A nanobody against an AsnC family regulator from Ignicoccus

A tyrosine in a surface loop, next to an aspartate and not far from the lysines of the neighbouring helices, is the landmark of this site. It belongs to an AsnC family transcriptional regulator from Ignicoccus, of which the sequence below may be one domain. All structures and binding effects described here are computed, and none has been measured.

Target: MARVYLLIKTESGMEEKVYQALKGLDYVSRVDIVTGPYDVIAIFEADSLSKIEDYILNKVRKSEGIRETTTLIALTA

Starting nanobody: QVQLQESGGGLVQAGGSLRLSCAASGNEFSLIAFGWYRQAPGKEREFVAAIYVDGDTDYADSVKGRFTISRDNAKNTVYLQMNSLKPEDTAVYYCASRSGDYWGQGTQVTVSS

Residues are numbered sequentially along each chain, without an antibody numbering scheme. In the starting model, the binder's CDR1 lies against that tyrosine, target Y27: binder E28 hydrogen bonds to it while forming a salt bridge with target K51, and binder L31 pairs with it backbone to backbone. CDR2 covers target K23 and reaches toward S29, while CDR3 meets target G24 and K59. Each step makes substitutions in the binder and is compared with the running best.

The first step, S97N in CDR3, ranks better. The serine has no steady contact with the target, whereas the asparagine hydrogen bonds to target D26, plausibly because its amide reaches farther toward the carboxylate. Binder Y102 also gains a hydrogen bond to D26, and binder E28 gains one to the backbone of target D47. N97 is carried forward.

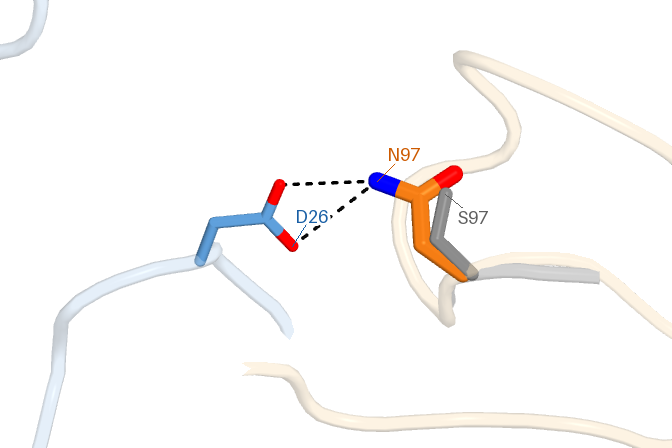
S97N beside target D26, with the old side chain in gray, the new one in orange and the target in blue. Dashes in these pictures mark polar contacts in a single prediction; the description keeps to bonds found in a majority of the models.

At the same position, N97Y is predicted to be very harmful. The asparagine's bond to target D26 is given up, and the variant cannot be placed reliably on the target. Since both serine and asparagine fit here, the ring may simply be too large.

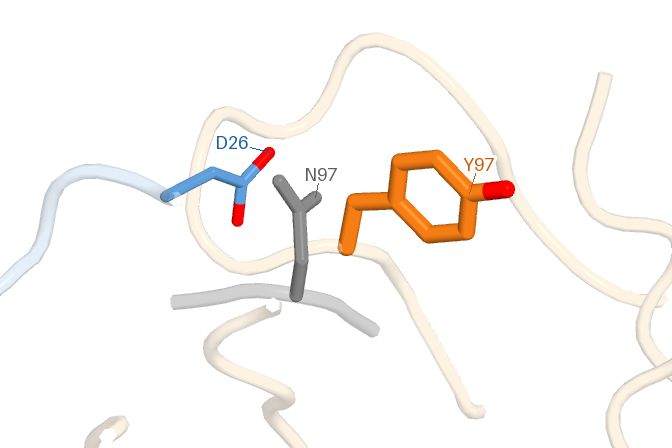
N97Y beside target D26.

Combining E28Q in CDR1 with Y52L in CDR2 ranks far worse, and no dependable model of the complex emerges. Glutamine lacks the charge that pairs with target K51, and leucine replaces the ring that rests on target K23 and G24. Either loss could be responsible.

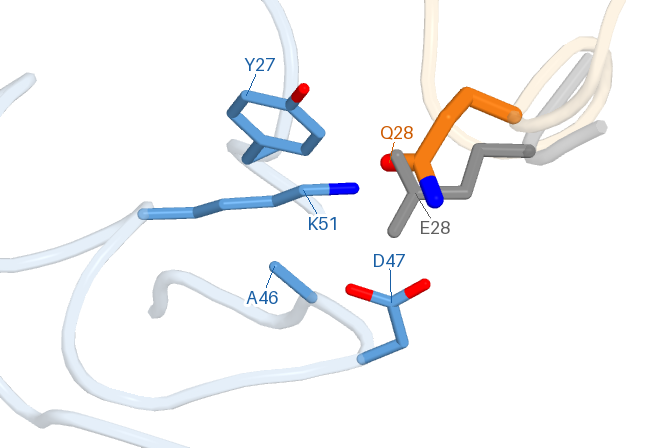
E28Q, laid onto the earlier design's pose, with target Y27, A46, D47 and K51.

The next step pairs E28D with Y102D in CDR3 and ranks worse. The shorter acid at 28 keeps its contacts with target Y27 and K51 but no longer packs against target D47 or bonds to its backbone. D102 loses the tyrosine's hydrogen bond to target D26, an acid it would tend to repel. Binder L31 picks up contact with target A46, evidently too little to compensate.

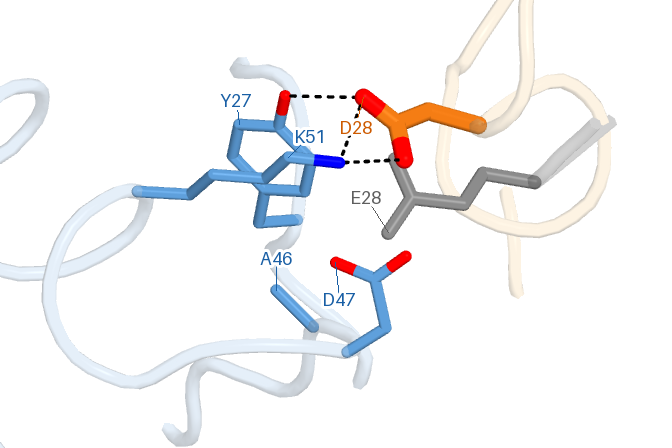
E28D with target Y27, A46, D47 and K51.

Y52D together with Y102G is predicted to be strongly harmful, leaving the binding arrangement uncertain. Aspartate might seem a natural partner for target K23, but it offers little of the tyrosine's packing surface. Glycine also removes the side chain that bonds to target D26, so the blame cannot be assigned.

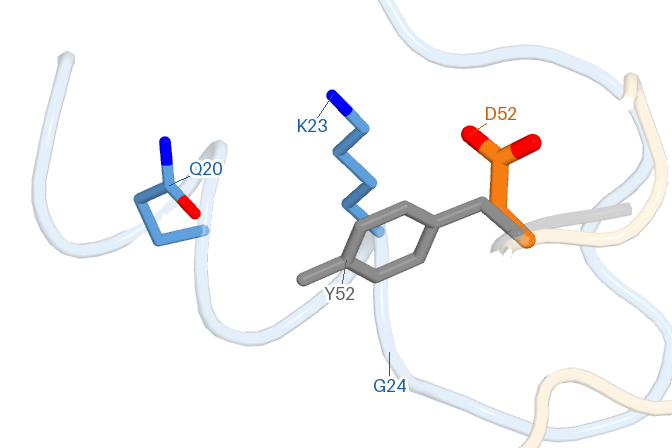
Y52D, laid onto the earlier design's pose, with target Q20, K23 and G24.

With A33E in CDR1 and V53Y in CDR2, the design ranks much worse and finds no convincing position on the target. The alanine sits against target G24, and the valine against target V28 and S29. A charge pressed against backbone at 33, or a ring crowded in at 53, could explain the result.

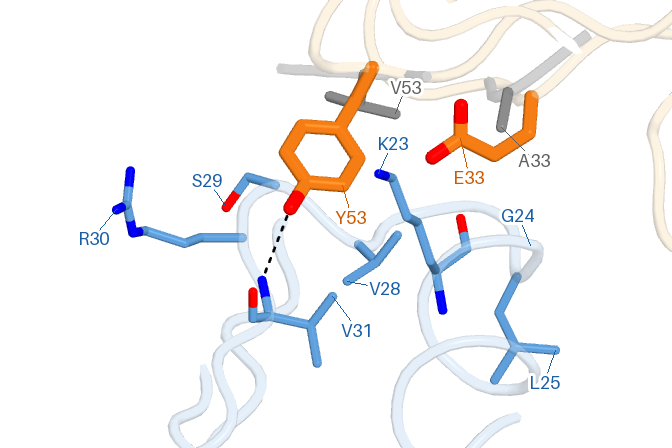
V53Y and A33E with target K23, G24, L25 and V28 through V31.

Two CDR1 substitutions, L31F and A33Q, are predicted to be helpful. Phenylalanine keeps the backbone pairing with target Y27 and extends the leucine's packing on Y27 and E45 to target M1 and A46. Glutamine still rests on target G24 and adds hydrogen bonds to the backbone of target L25 and V28. Unlike glutamate, its amide can donate to backbone carbonyls.

Some contacts lapse: binder I32 leaves target D26, binder Y52 leaves target G24, and binder E28 loses its bond to the target D47 backbone. The two substitutions share the credit, and both join N97 in the running best.

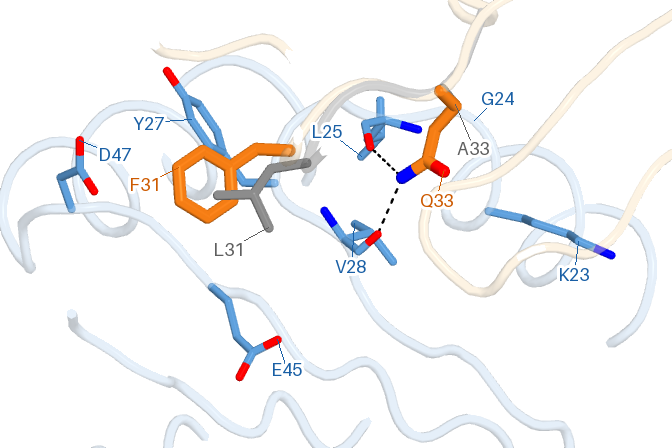
L31F and A33Q with target K23, G24, L25, Y27, V28, E45 and D47.

N27T in CDR1 is predicted to be harmless, with no real gain. The asparagine only grazes target D47 and the threonine makes no lasting contact, as expected at the edge of an interface. Nearby, binder E28 trades its hydrogen bond to target Y27 for contacts with D47. The running best keeps N27.

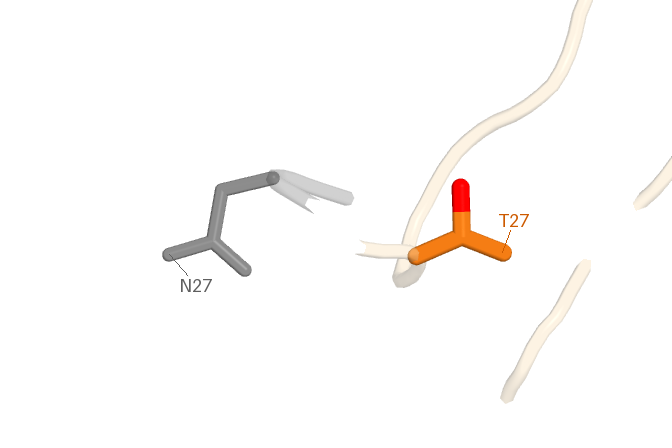
N27T, with the old binder laid onto the new pose and no target residue close enough to be drawn.

Making Q33S and Y52Q together ranks far worse. Position 33 now has a backbone-mediated hydrogen bond with target D26 but loses the glutamine's bonds to target L25 and V28. Q52 only brushes target K23 and G24. In CDR3, R98 comes away from target G24 and Y102 from D26, suggesting that the pair loosens more than its immediate surroundings.

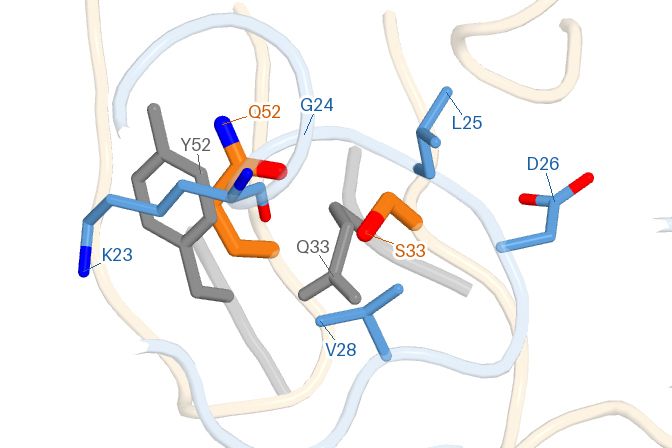
Q33S and Y52Q with target K23, G24, L25, D26 and V28.

On its own, Y52K is predicted to be very harmful, and the complex can no longer be modelled with confidence. A flat ring can lie along the hydrocarbon stem of target K23. A lysine probably packs less well and brings a like charge.

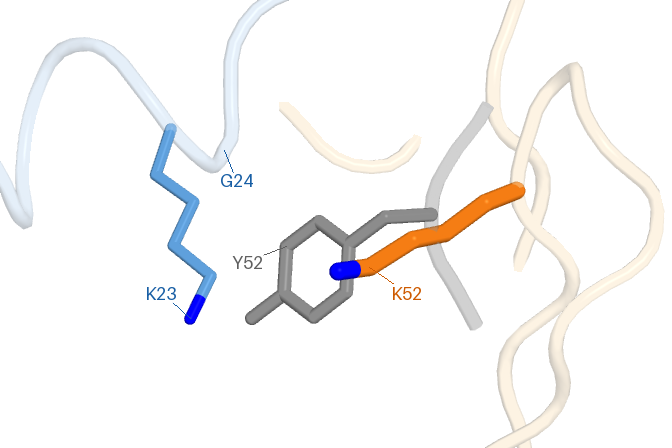
Y52K with target K23 and G24.

V53N ranks about the same as the running best. In that design the valine only skims target V28 and S29, while the asparagine hydrogen bonds to the V28 backbone. The new bond may merely repay the cost of taking an amide out of water. V53 stays.

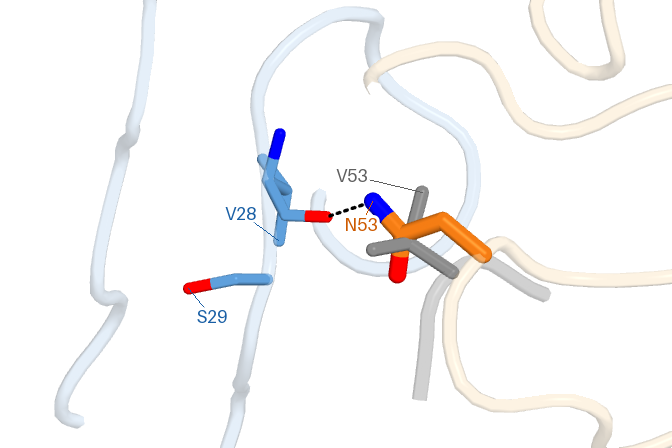
V53N with target V28 and S29.

In CDR3, R98S ranks worse. Both residues pack against target G24, and binder I32 even regains contact with target D26, so the contacts do not explain the decline. The arginine's charge may help at a distance from that aspartate.

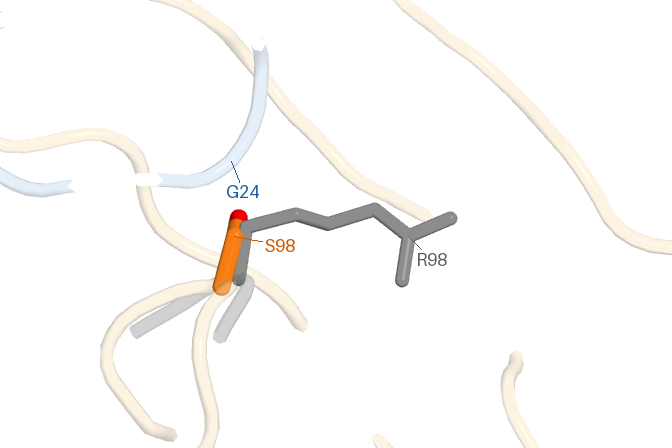
R98S beside target G24.

The substitution F31N is predicted to be harmless, though no improvement. Asparagine keeps the backbone pairing and packing with target Y27, and exchanges the ring's wider packing for a hydrogen bond to the backbone of target E45. Binder N27 and E28 gain bonds to target D47, while E28 loses its bond to Y27. Polar contacts seem able to stand in for the ring here, but F31 is retained.

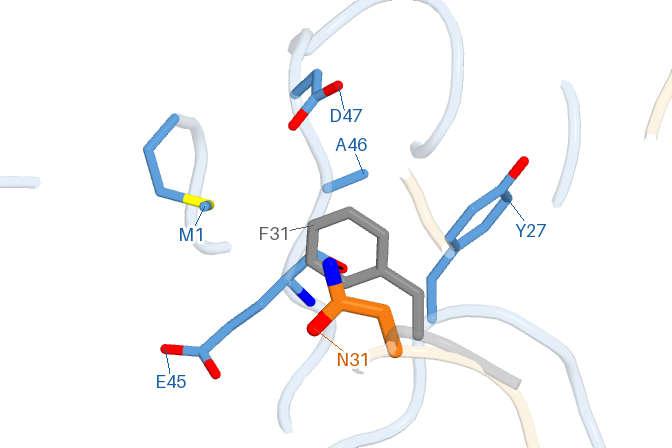
F31N with target M1, Y27, E45, A46 and D47.

Y52F removes only a hydroxyl, yet ranks worse. Phenylalanine packs on target K23 just as tyrosine does, so the contacts offer no clear reason. Taken with the lysine result, this suggests that the ring preserves the fit and the hydroxyl adds something further.

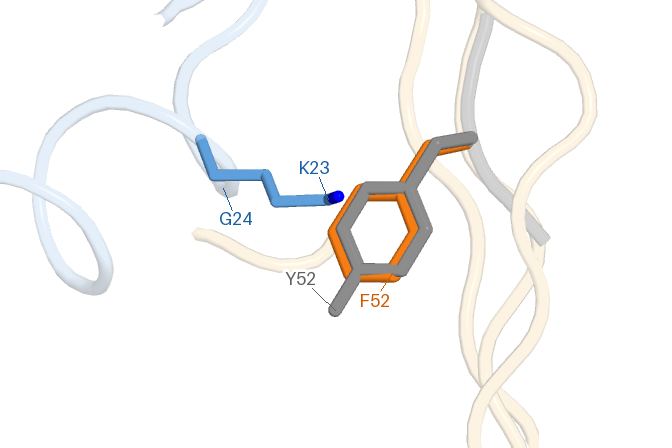
Y52F with target K23 and G24.

D54Q in CDR2, made along with the reversion N97S, ranks better. The aspartate hardly reaches target S29 and R30, whereas the longer glutamine packs on R30 and hydrogen bonds to the backbone of target V31. Meanwhile S97 retains only a faint contact with target D26, and binder Y102 loses its bond there. The new contacts point toward Q54 as the source of the gain, although it is not tested alone. Both substitutions are carried forward.

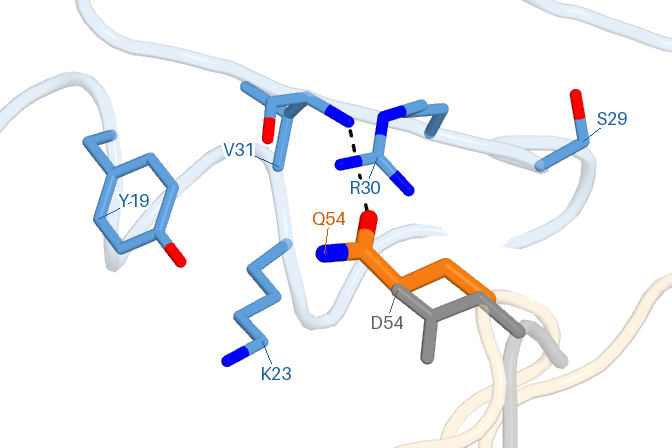
D54Q with target Y19, K23, S29, R30 and V31.

Lengthening two acids, with D56E in CDR2 and D101E in CDR3, is predicted to be strongly harmful. E56 keeps the salt bridge to target K23. E101 loses the one to target K59 yet remains near the like charge of target D26. Repulsion without the offsetting attraction is a plausible cause, though E56 may contribute.

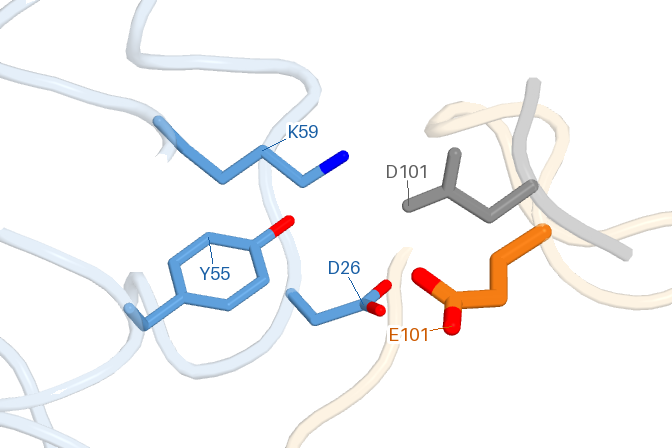
D101E with target D26, Y55 and K59.

F31G combined with Q54D ranks far worse. Glycine preserves the backbone pairing with target Y27 but gives up all the ring's packing, and may make CDR1 more flexible. Aspartate loses the glutamine's hold on target R30 and V31, keeping only a glancing contact with S29. Both ends of the interface are thinned at once.

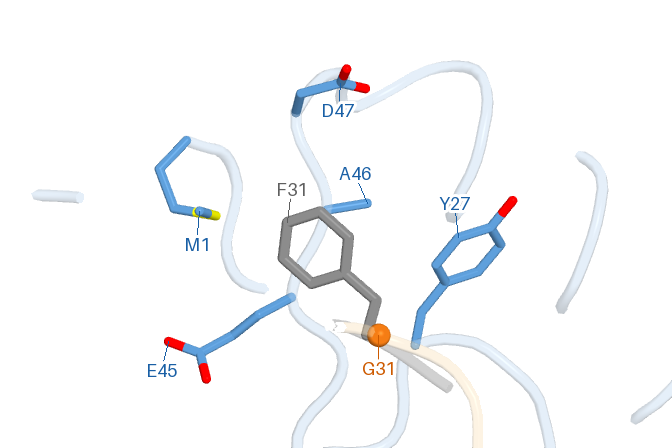
F31G with target M1, Y27, E45, A46 and D47.

The best design overall is the one from the D54Q and N97S step. With position 97 back to serine, it differs from the start by L31F, A33Q and D54Q. It ranks far better than the starting nanobody, and its interface is predicted with confidence.

Final nanobody: QVQLQESGGGLVQAGGSLRLSCAASGNEFSFIQFGWYRQAPGKEREFVAAIYVQGDTDYADSVKGRFTISRDNAKNTVYLQMNSLKPEDTAVYYCASRSGDYWGQGTQVTVSS

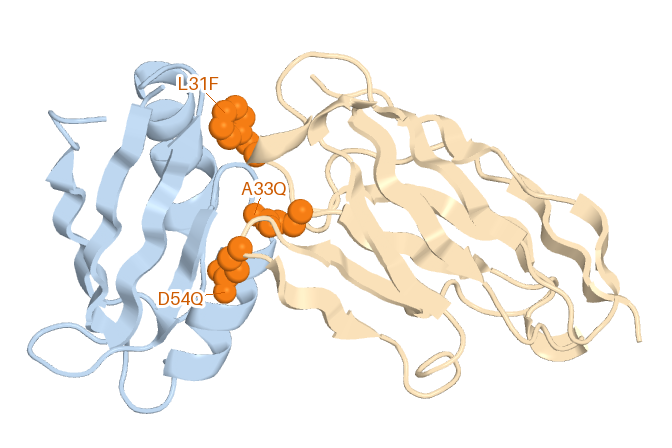
The whole final complex, with the target in pale blue, the binder in pale orange and the side chains that differ from the start as orange spheres.

The predictions favor a binder that satisfies this target's exposed backbone. Binder positions 31 and 99 pair backbone to backbone with target Y27 and G24, and glutamines at 33 and 54 reach the backbone of target L25, V28 and V31. Position 31 does equally well with a packing phenylalanine or a hydrogen-bonding asparagine. Around these, the favored side chains are tyrosine at 52 against target K23, arginine at 98 against target G24, and the acids E28, D56 and D101 opposite target K51, K23 and K59. Positions 27 and 53 tolerate the small polar replacements tried.

The clearest things to avoid are a bulky ring at 97, lysine or phenylalanine at 52, and serine at 98. On the weaker evidence of paired substitutions, the predictions also discourage changing the length or charge of those acids, placing glutamate or serine at 33, and stripping position 31 to glycine.